# Side-chain swaps in a nanobody against acetone carboxylase subunit gamma

Target, bacterial acetone carboxylase subunit gamma: MNNQQMEEYKLLVEGQLPWPQTKNLMSSYKDRDRFFKILEIYQDKVEWDEKILLPIGEHLFIVQKGNQRIVKCTCGHEFGDYRKNWKFQAVLRLRNTVEDLESIYPHSDVCDPSWMEIREFICPGCGTLLEIEACSPGFPITFDFCPDLEGFYSEWLNHPL

Starting nanobody: EVQLQASGGGLVQAGGSLRLSCAASGSVRKVNLWAWYRQSPGKERELVAKSLNGRTYYADSVKGRFTISNDAAKNTVDLQMNSLKPEDTAVYYCNALVVFRLFGELELGFVWGQGTQVTVSS

Here is the predicted structure of the unmutated complex.
């Protein structure tokens, strides 16, 4: 569109657009093809052919693979059906010692291993850090986002799958 | 950049109640842990309450009177303060452990809010 909009799209793709601007871009009726332009930008950056249906992170996408919809990394690693928690297919690096937590957050009195551990979810294909969560020890691995993909396309985009 | 904005302080008589609120904004992907601290004049800042995955902690001096709660969808935390005492007079600070993006990469870090004054008169 204009230079300001194109710059905002670039920042959004790079994960540097602040949330207020991000929310406005994602929900505005002023640019009705904004979502699909974002998909084109992401599609141009990957070297595989599966059509991107929805970004779920900087390096993770829901894609169409035949009659399946799977979670896929930019590197091509496949995590299976998008309705299952992709984190179980990632490499988990656990930071749960006093030394781990003190080295990351020195002088914090809210962090100790009996209260908190840090979980890093890493792509087995390329080693990219895909997600970080801090949780109580033993808390189930969270499933942060399972979208109603067909509802999103039919109702918000007016473009049924 | 992530910012925390605290509100809800003020002047209240002993035995009264106040509700503090804190909201995270900016490039926040999610907030993992919320905490409330307070600092009285001439004293060191002390942890009042914290919350992680529904698990809560309270300092002994406030246990049973204060309740921490959060709303993940709004990225907010509240501190309900009941049965207030003059010794609860302090500047209250919210603190959060947030996941955010820096130059396209995920980071996990602590952010502090500005203080909000709570004054409890006898």
């Amino acid at each position: 569109m204009n230079n300001q909009q194109m710059e905002e799209y670039k920042l959004l793709v790079e994960g540097q657009l602040p949330w207020p601007q991000t929310k406005n871009l994602m929900s505005s009726y002023k640019d009705r093809d904004r979502f699909f332009k974002i998909l084109e930008i992401y599609q141009d950056k990957v070297e595989w052919d599966e059509k991107i249906l929805l970004p779920i992170g900087e390096h993770l996408f829901i894609v169409q693979k035949g009659n399946q919809r799977i979670v896929k990394c930019t590197c091509g690693h496949e995590f299976g059906d998008y309705r299952k928690n992709w984190k179980f297919q990632a490499v988990l690096r656990l930071r749960n010692t006093v030394e781990d937590l003190e080295s990351i957050y020195p002088h914090s009195d809210v962090c100790d291993p009996s209260w908190m551990e840090i979980r890093e979810f890493i792509c087995p294909g390329c080693g990219t850090l895909l997600e970080i969560e801090a949780c109580s020890p033993g808390f189930p691995i969270t499933f942060d986002f399972c979208p109603d993909l067909e509802g999103f396309y039919s109702e918000w985009l007016n473009h049924p799958l | 950049e992530v910012q925390l904005q605290a509100s809800g302080g003020g002047l209240v008589q002993a035995g009264g109640s106040l509700r503090l609120s804190c909201a995270a904004s900016g490039s926040v992907r999610k907030v993992n842990l919320w905490a409330w601290y307070r600092q009285s004049p001439g004293k060191e800042r002390e942890l009042v309450a914290k919350s992680l995955n529904g698990r809560t902690y309270y300092a002994d001096s406030v246990k049973g009177r204060f309740t921490i709660s959060n709303d993940a969808a709004k990225n907010t935390v509240d501190l309900q303060m009941n049965s207030l005492k003059p010794e609860d007079t302090a500047v209250y600070y919210c603190n959060a452990l947030v996941v955010f993006r820096l130059f396209g990469e995920l980071e996990l870090g602590f952010v502090w809010g500005q203080g909000t004054q709570v004054t409890v008169s006898s």

The site combines target loops bearing Y105, H107, V110 and W115, a strand running from L130 to C135, and the acidic E58 and D144. Below, target residues are labelled as such; all others belong to the nanobody, which is numbered sequentially. All structures and binding outcomes are computed, not measured.

## CDR3 and the neighbouring CDR1

Round 1 tests F103G/L108P in CDR3. F103 has no stable contact, while L108 rests on target I118 and I132 and forms a backbone hydrogen bond with target Y105. Predicted binding falls far behind that of the starting design, which remains the current lead. P108 meets target I104 and I132 without that bond, and G103 stays unengaged. Introducing proline and glycine together may disturb the loop's shape.

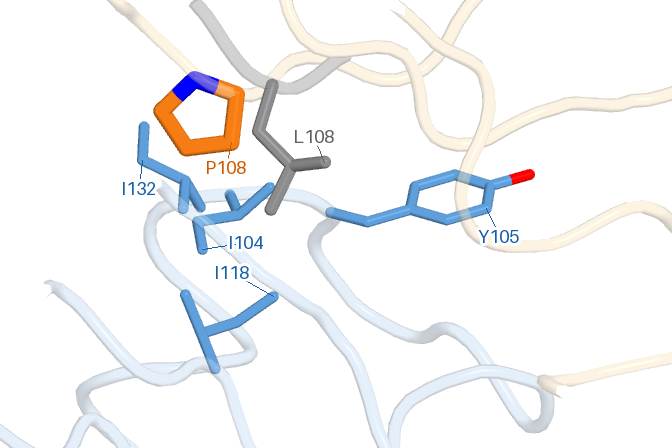
L108P near target I104, Y105, I118 and I132, with the old side chain gray, the new one orange and target residues blue. Only one of the repeated predictions is pictured each time, with dashes for its possible hydrogen bonds; only those that persist from model to model count as bonds in the text.

Round 2, L108I/F110H, changes the same leucine and a phenylalanine lying against target Y105, V110 and C111. In silico, this looks like a wash, and neither swap is kept. I108 loses the backbone bond but adds target I104; H110 touches target Y105 and bonds to the backbone of target I104. Gains and losses may cancel.

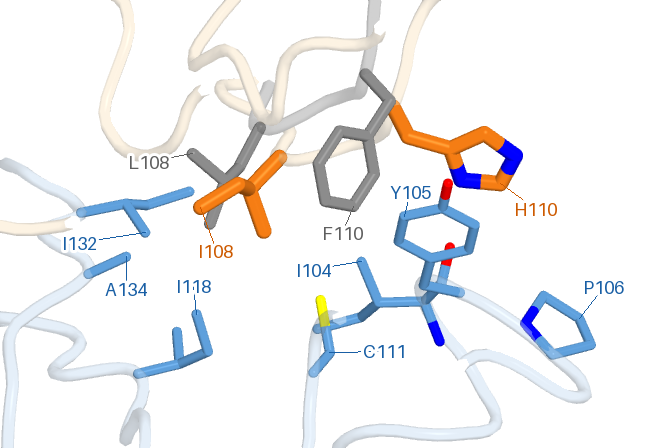
L108I/F110H among target I104, Y105, C111, I118 and I132.

Round 3, R101N/F110D, replaces that phenylalanine and a CDR3 arginine salt-bridged to target E58. The result is improved predicted binding, and this variant becomes the current lead. N101 hydrogen-bonds to target E58 and D110 to target H107, while R29 and K30 gain salt bridges to target E58 and E131, respectively. This polar network probably outweighs the contacts lost, though neither swap can be credited alone.

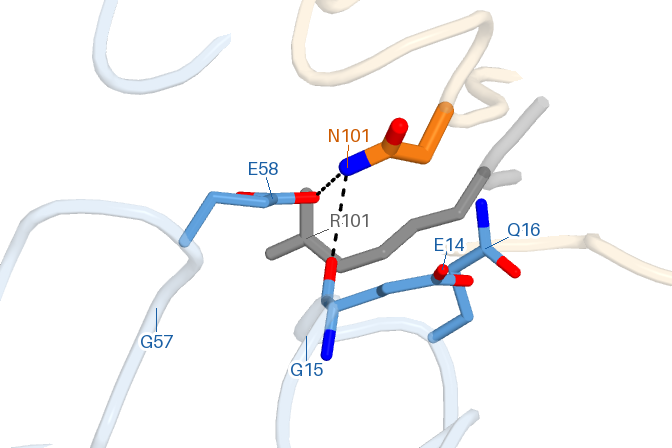
R101N beside target Q16, G57 and E58.

Round 4, V28H/N101R, alters a CDR1 valine with no lasting contact and the asparagine bonded to target E58. Following these swaps, modelled binding is reduced. R101 recovers its salt bridge, H28 finds no partner, and W112 gains a bond to target H107. These contacts do not explain the decline.

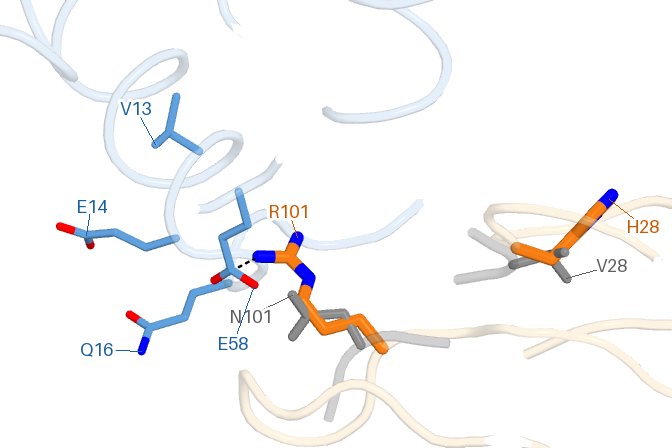
V28H/N101R with target V13, E14, Q16 and E58.

Round 5, S27R/L97I, changes an unengaged CDR1 serine and a CDR3 leucine touching target Y105 and M116. The pair seems to hurt predicted binding. R27 bonds to target Q16, I97 trades target M116 for target V110, and framework L47 loses its hold on target V110. Branching near the backbone may fit this patch less well.

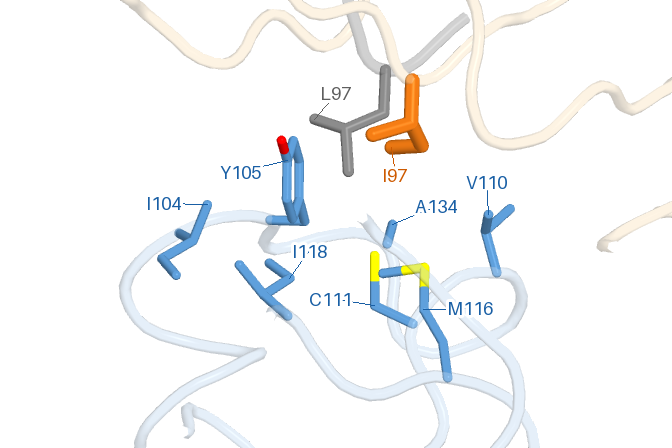
L97I near target Y105, V110 and M116.

## The target strand and its flanks

In round 6, L33V/L106N replaces a CDR1 leucine contacting target Y105 and W115 and a CDR3 leucine lying along target L129 to I132. Computed binding trails that of the current lead. V33 no longer reaches target W115, N106 only grazes the strand, and N101 loses target E58. Reduced nonpolar packing at either position could be responsible.

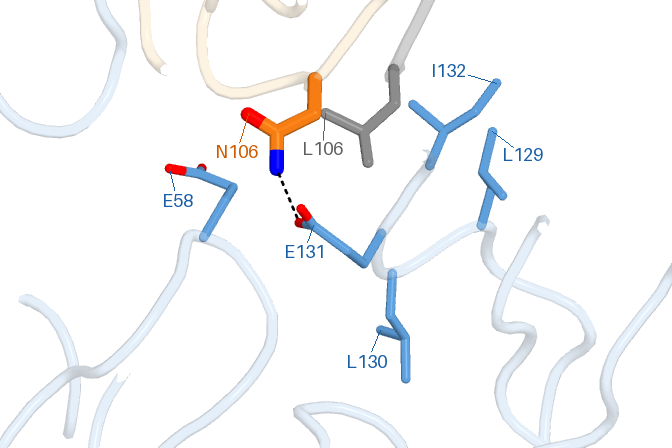
L106N beside target E58 and L129 to I132.

Round 7 tests L52I/L108D. In CDR2, L52 sits against target W115, M116, A134 and C135, while L108 meets target I104, I118 and I132. Computationally, this looks like a large downgrade. The variant cannot be placed reliably on the target, so its contacts are unknown. A carboxylate among isoleucines would plausibly be costly, although L52I may contribute.

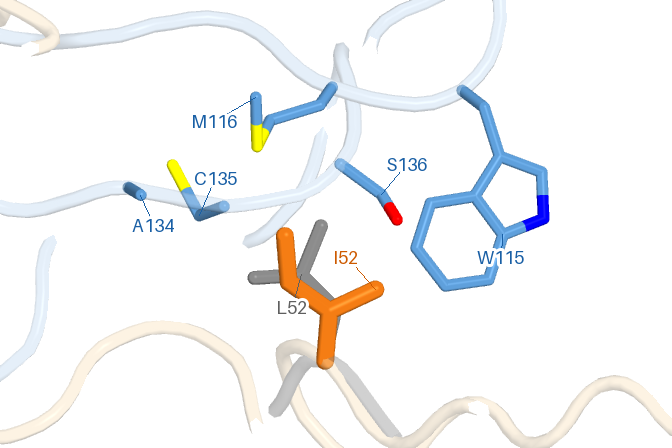
L52I overlaid on the earlier design's pose, with target W115, M116, A134 and C135.

Round 8, N32R/L106N, changes a CDR1 asparagine touching target E133 and A134, along with the leucine on the strand. The net effect is poorer predicted binding. R32 forms a salt bridge with target E131 and N106 bonds to the strand's backbone, but R29 and K30 lose their bridges to target E58 and E131, respectively. The new arginine may compete with existing charges, and asparagine may be a poor substitute for nonpolar contact.

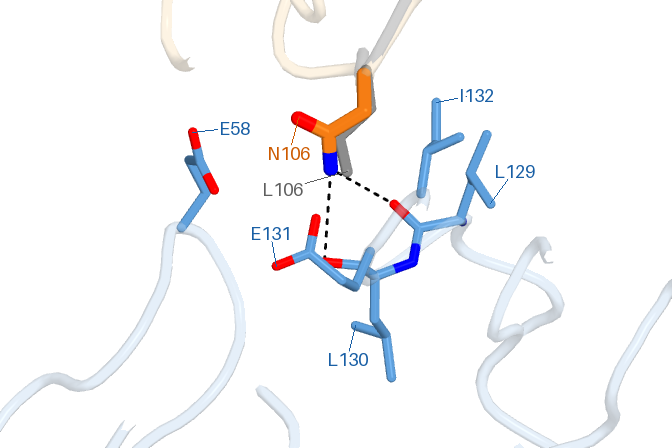
L106N with target L129, L130, E131 and I132.

Round 9 examines R29F/E105R. R29 pairs with target E58 and E131 and bonds to the backbone of target L130; E105 in CDR3 has no consistent partner. After the swaps, computed binding is reduced. F29 merely brushes target E131, and R105 remains free. Loss of charge pairing is the likely cause.

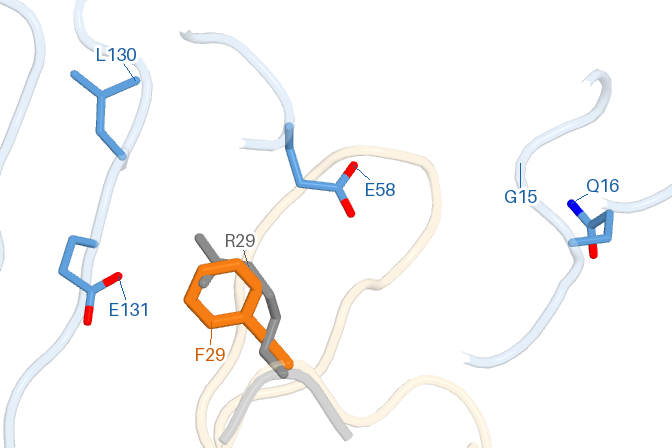
R29F near target E58, L130 and E131.

Round 10, R29N/G104P, replaces the same arginine and a CDR3 glycine whose backbone bonds to target H59. This combination appears to hurt binding in the model. N29 makes only faint contact with target W19 and P20, as does P104 with target E58 and H59. Neutral asparagine cannot form the salt bridges, and proline may prevent the backbone arrangement that glycine allows.

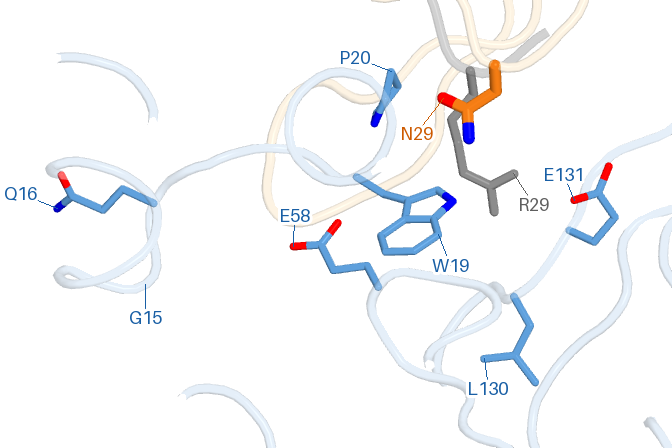
R29N with target W19, P20, E58 and E131.

## Around target W115 and Y105

Round 11 tests R55D/Y57K in CDR2. R55 lies against target W115 and bonds to target S136, while Y57 only skims the tryptophan. Predicted binding surpasses that of the current lead, and both swaps are carried forward. D55 hydrogen-bonds to target W115 and S136, and K57 rests on the tryptophan. Aspartate may suit the indole NH while lysine's long chain covers the ring, but their contributions are not separated.

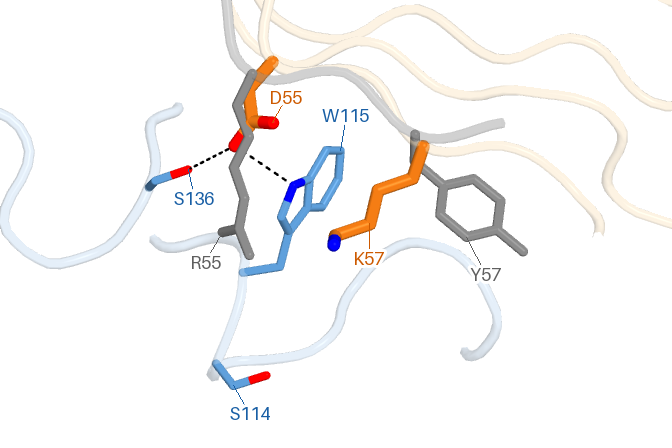
R55D/Y57K beside target S114, W115 and S136.

Round 12, A35F/N95L, changes a CDR1 alanine lightly touching target Y105 and V110 and a CDR3 asparagine hydrogen-bonded to that tyrosine. In silico, this is a major downgrade. F35 contacts target V110, but L95 loses the tyrosine and L33 loses both target residues. Added bulk probably displaces neighbours, and leucine's side chain cannot replace the hydrogen bond.

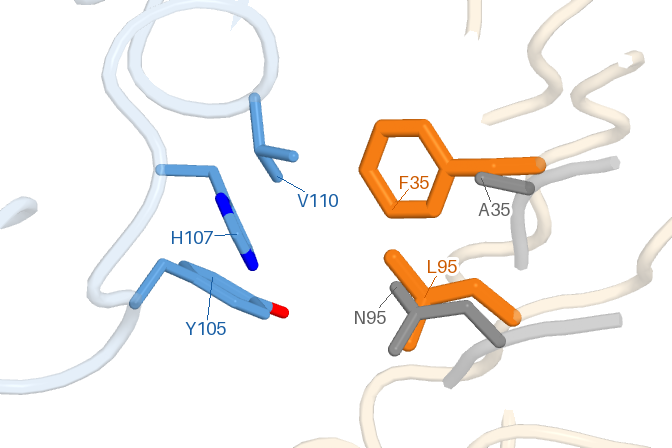
A35F/N95L near target Y105, H107 and V110.

Round 13, L97R/D110T, alters two residues touching target Y105, of which D110 also bonds to target H107. On balance, predicted binding is poorer. R97 keeps the tyrosine contact and bonds to the backbone of target P106, whereas T110 loses the histidine. That loss, or a positive charge in a largely nonpolar patch, may account for the result.

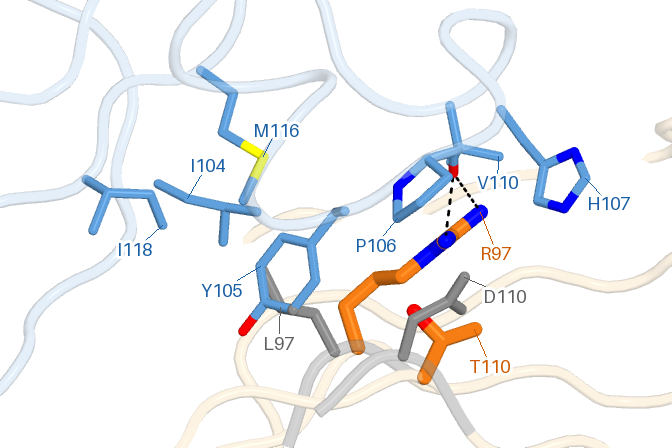
L97R/D110T among target Y105, P106, H107 and M116.

## CDR2 and CDR3 along the strand and adjoining loops

Round 14, L52F/N53S, replaces the leucine nestled among target W115, M116, A134 and C135 and an asparagine bonded to the backbone of target A134. Following these swaps, modelled binding is sharply reduced. S53 preserves the bond, but F52 loses target M116 and A134, and the bonds from N32 to target A134 and Y37 to target D109 disappear. The larger ring may shift the surrounding interface.

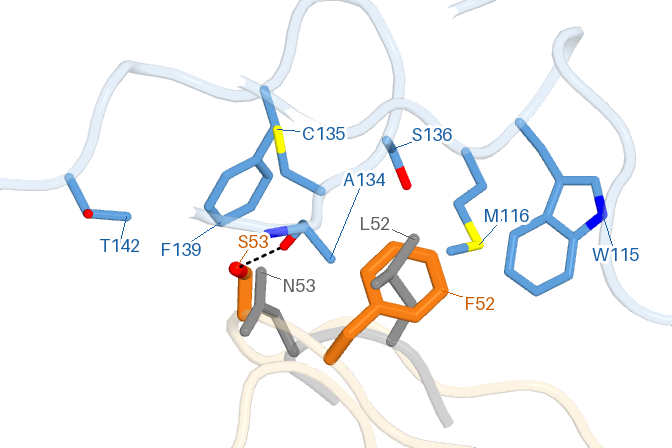
L52F/N53S with target W115, M116, A134, C135 and F139.

Round 15 tests L106V/L108A. L106 now touches target E58, L129, E131 and I132, and L108 touches target I104, I118 and I132. The pair seems to help predicted binding and joins the current lead. V106 retains target E131 and I132, A108 retains only target I132, and K30 regains a salt bridge to target D144 despite approaching the like-charged target K87. Smaller nonpolar side chains may let the loops settle more favorably, since their own reduced contacts do not explain the gain.

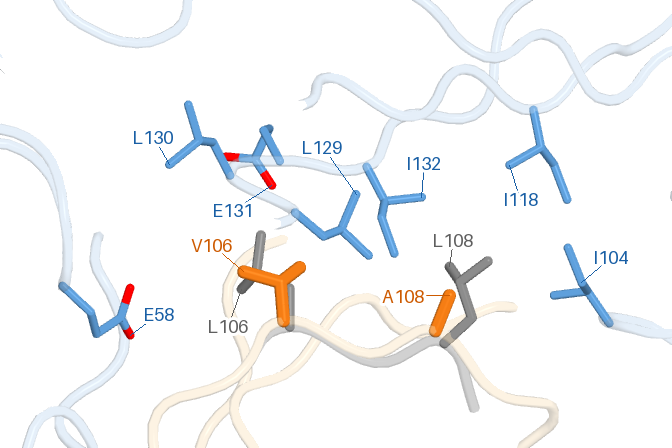
L106V/L108A near target I104, I118, E131 and I132.

Round 16, G26F/K50R, changes a CDR1 glycine without stable contacts and a CDR2 lysine that lies against target V110 and W115 and bonds to the backbone of target D109. Computed binding trails that of the current lead by a wide margin. No dependable binding geometry emerges, so contacts offer no explanation. Arginine may crowd the lysine's niche, or CDR1 may need glycine's flexibility.

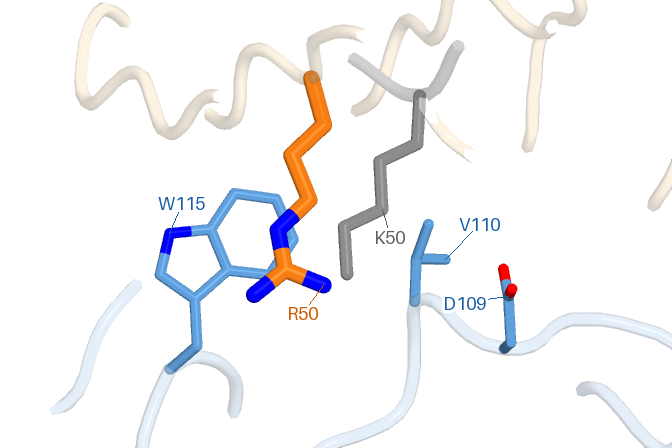
K50R beside target D109, V110 and W115.

## The whole interface

The best design combines R101N/F110D, R55D/Y57K and L106V/L108A. It is predicted to bind far better than the starting nanobody, with a confidently modelled interface.

Final sequence: EVQLQASGGGLVQAGGSLRLSCAASGSVRKVNLWAWYRQSPGKERELVAKSLNGDTKYADSVKGRFTISNDAAKNTVDLQMNSLKPEDTAVYYCNALVVFNLFGEVEAGDVWGQGTQVTVSS

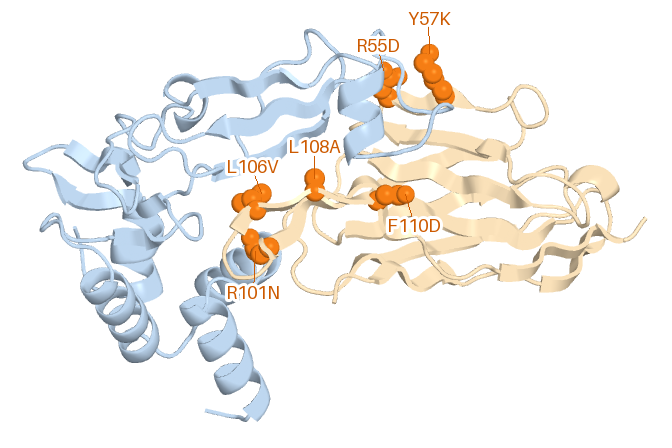
The final complex, with the target pale blue, the nanobody pale orange and side chains that differ from the start as orange spheres.

Because every round pairs two swaps, preferences at single positions are inferences. The predictions favor positive charges at 29 and 30, facing target E58, E131 and D144, and leucines at 33, 52 and 97 against the surface formed by target Y105, W115 and M116. K50 and K57 also cover target W115, while framework Y37 and L47 engage the loop around target D109. Short polar side chains supply hydrogen bonds: N32 and N53 to the backbone of target A134, D55 to target W115, N95 to target Y105, N101 to target E58 and D110 to target H107. Beside target I132, small nonpolar residues are favored at 106 and 108.

The predictions disfavor variants that remove the charge at 29, reshape L52 or L97, put arginine at 32 or 50, or introduce bulky nonpolar groups at 35 and 95. Asparagine at 106 and proline or aspartate at 108 likewise accompany weaker predicted binding.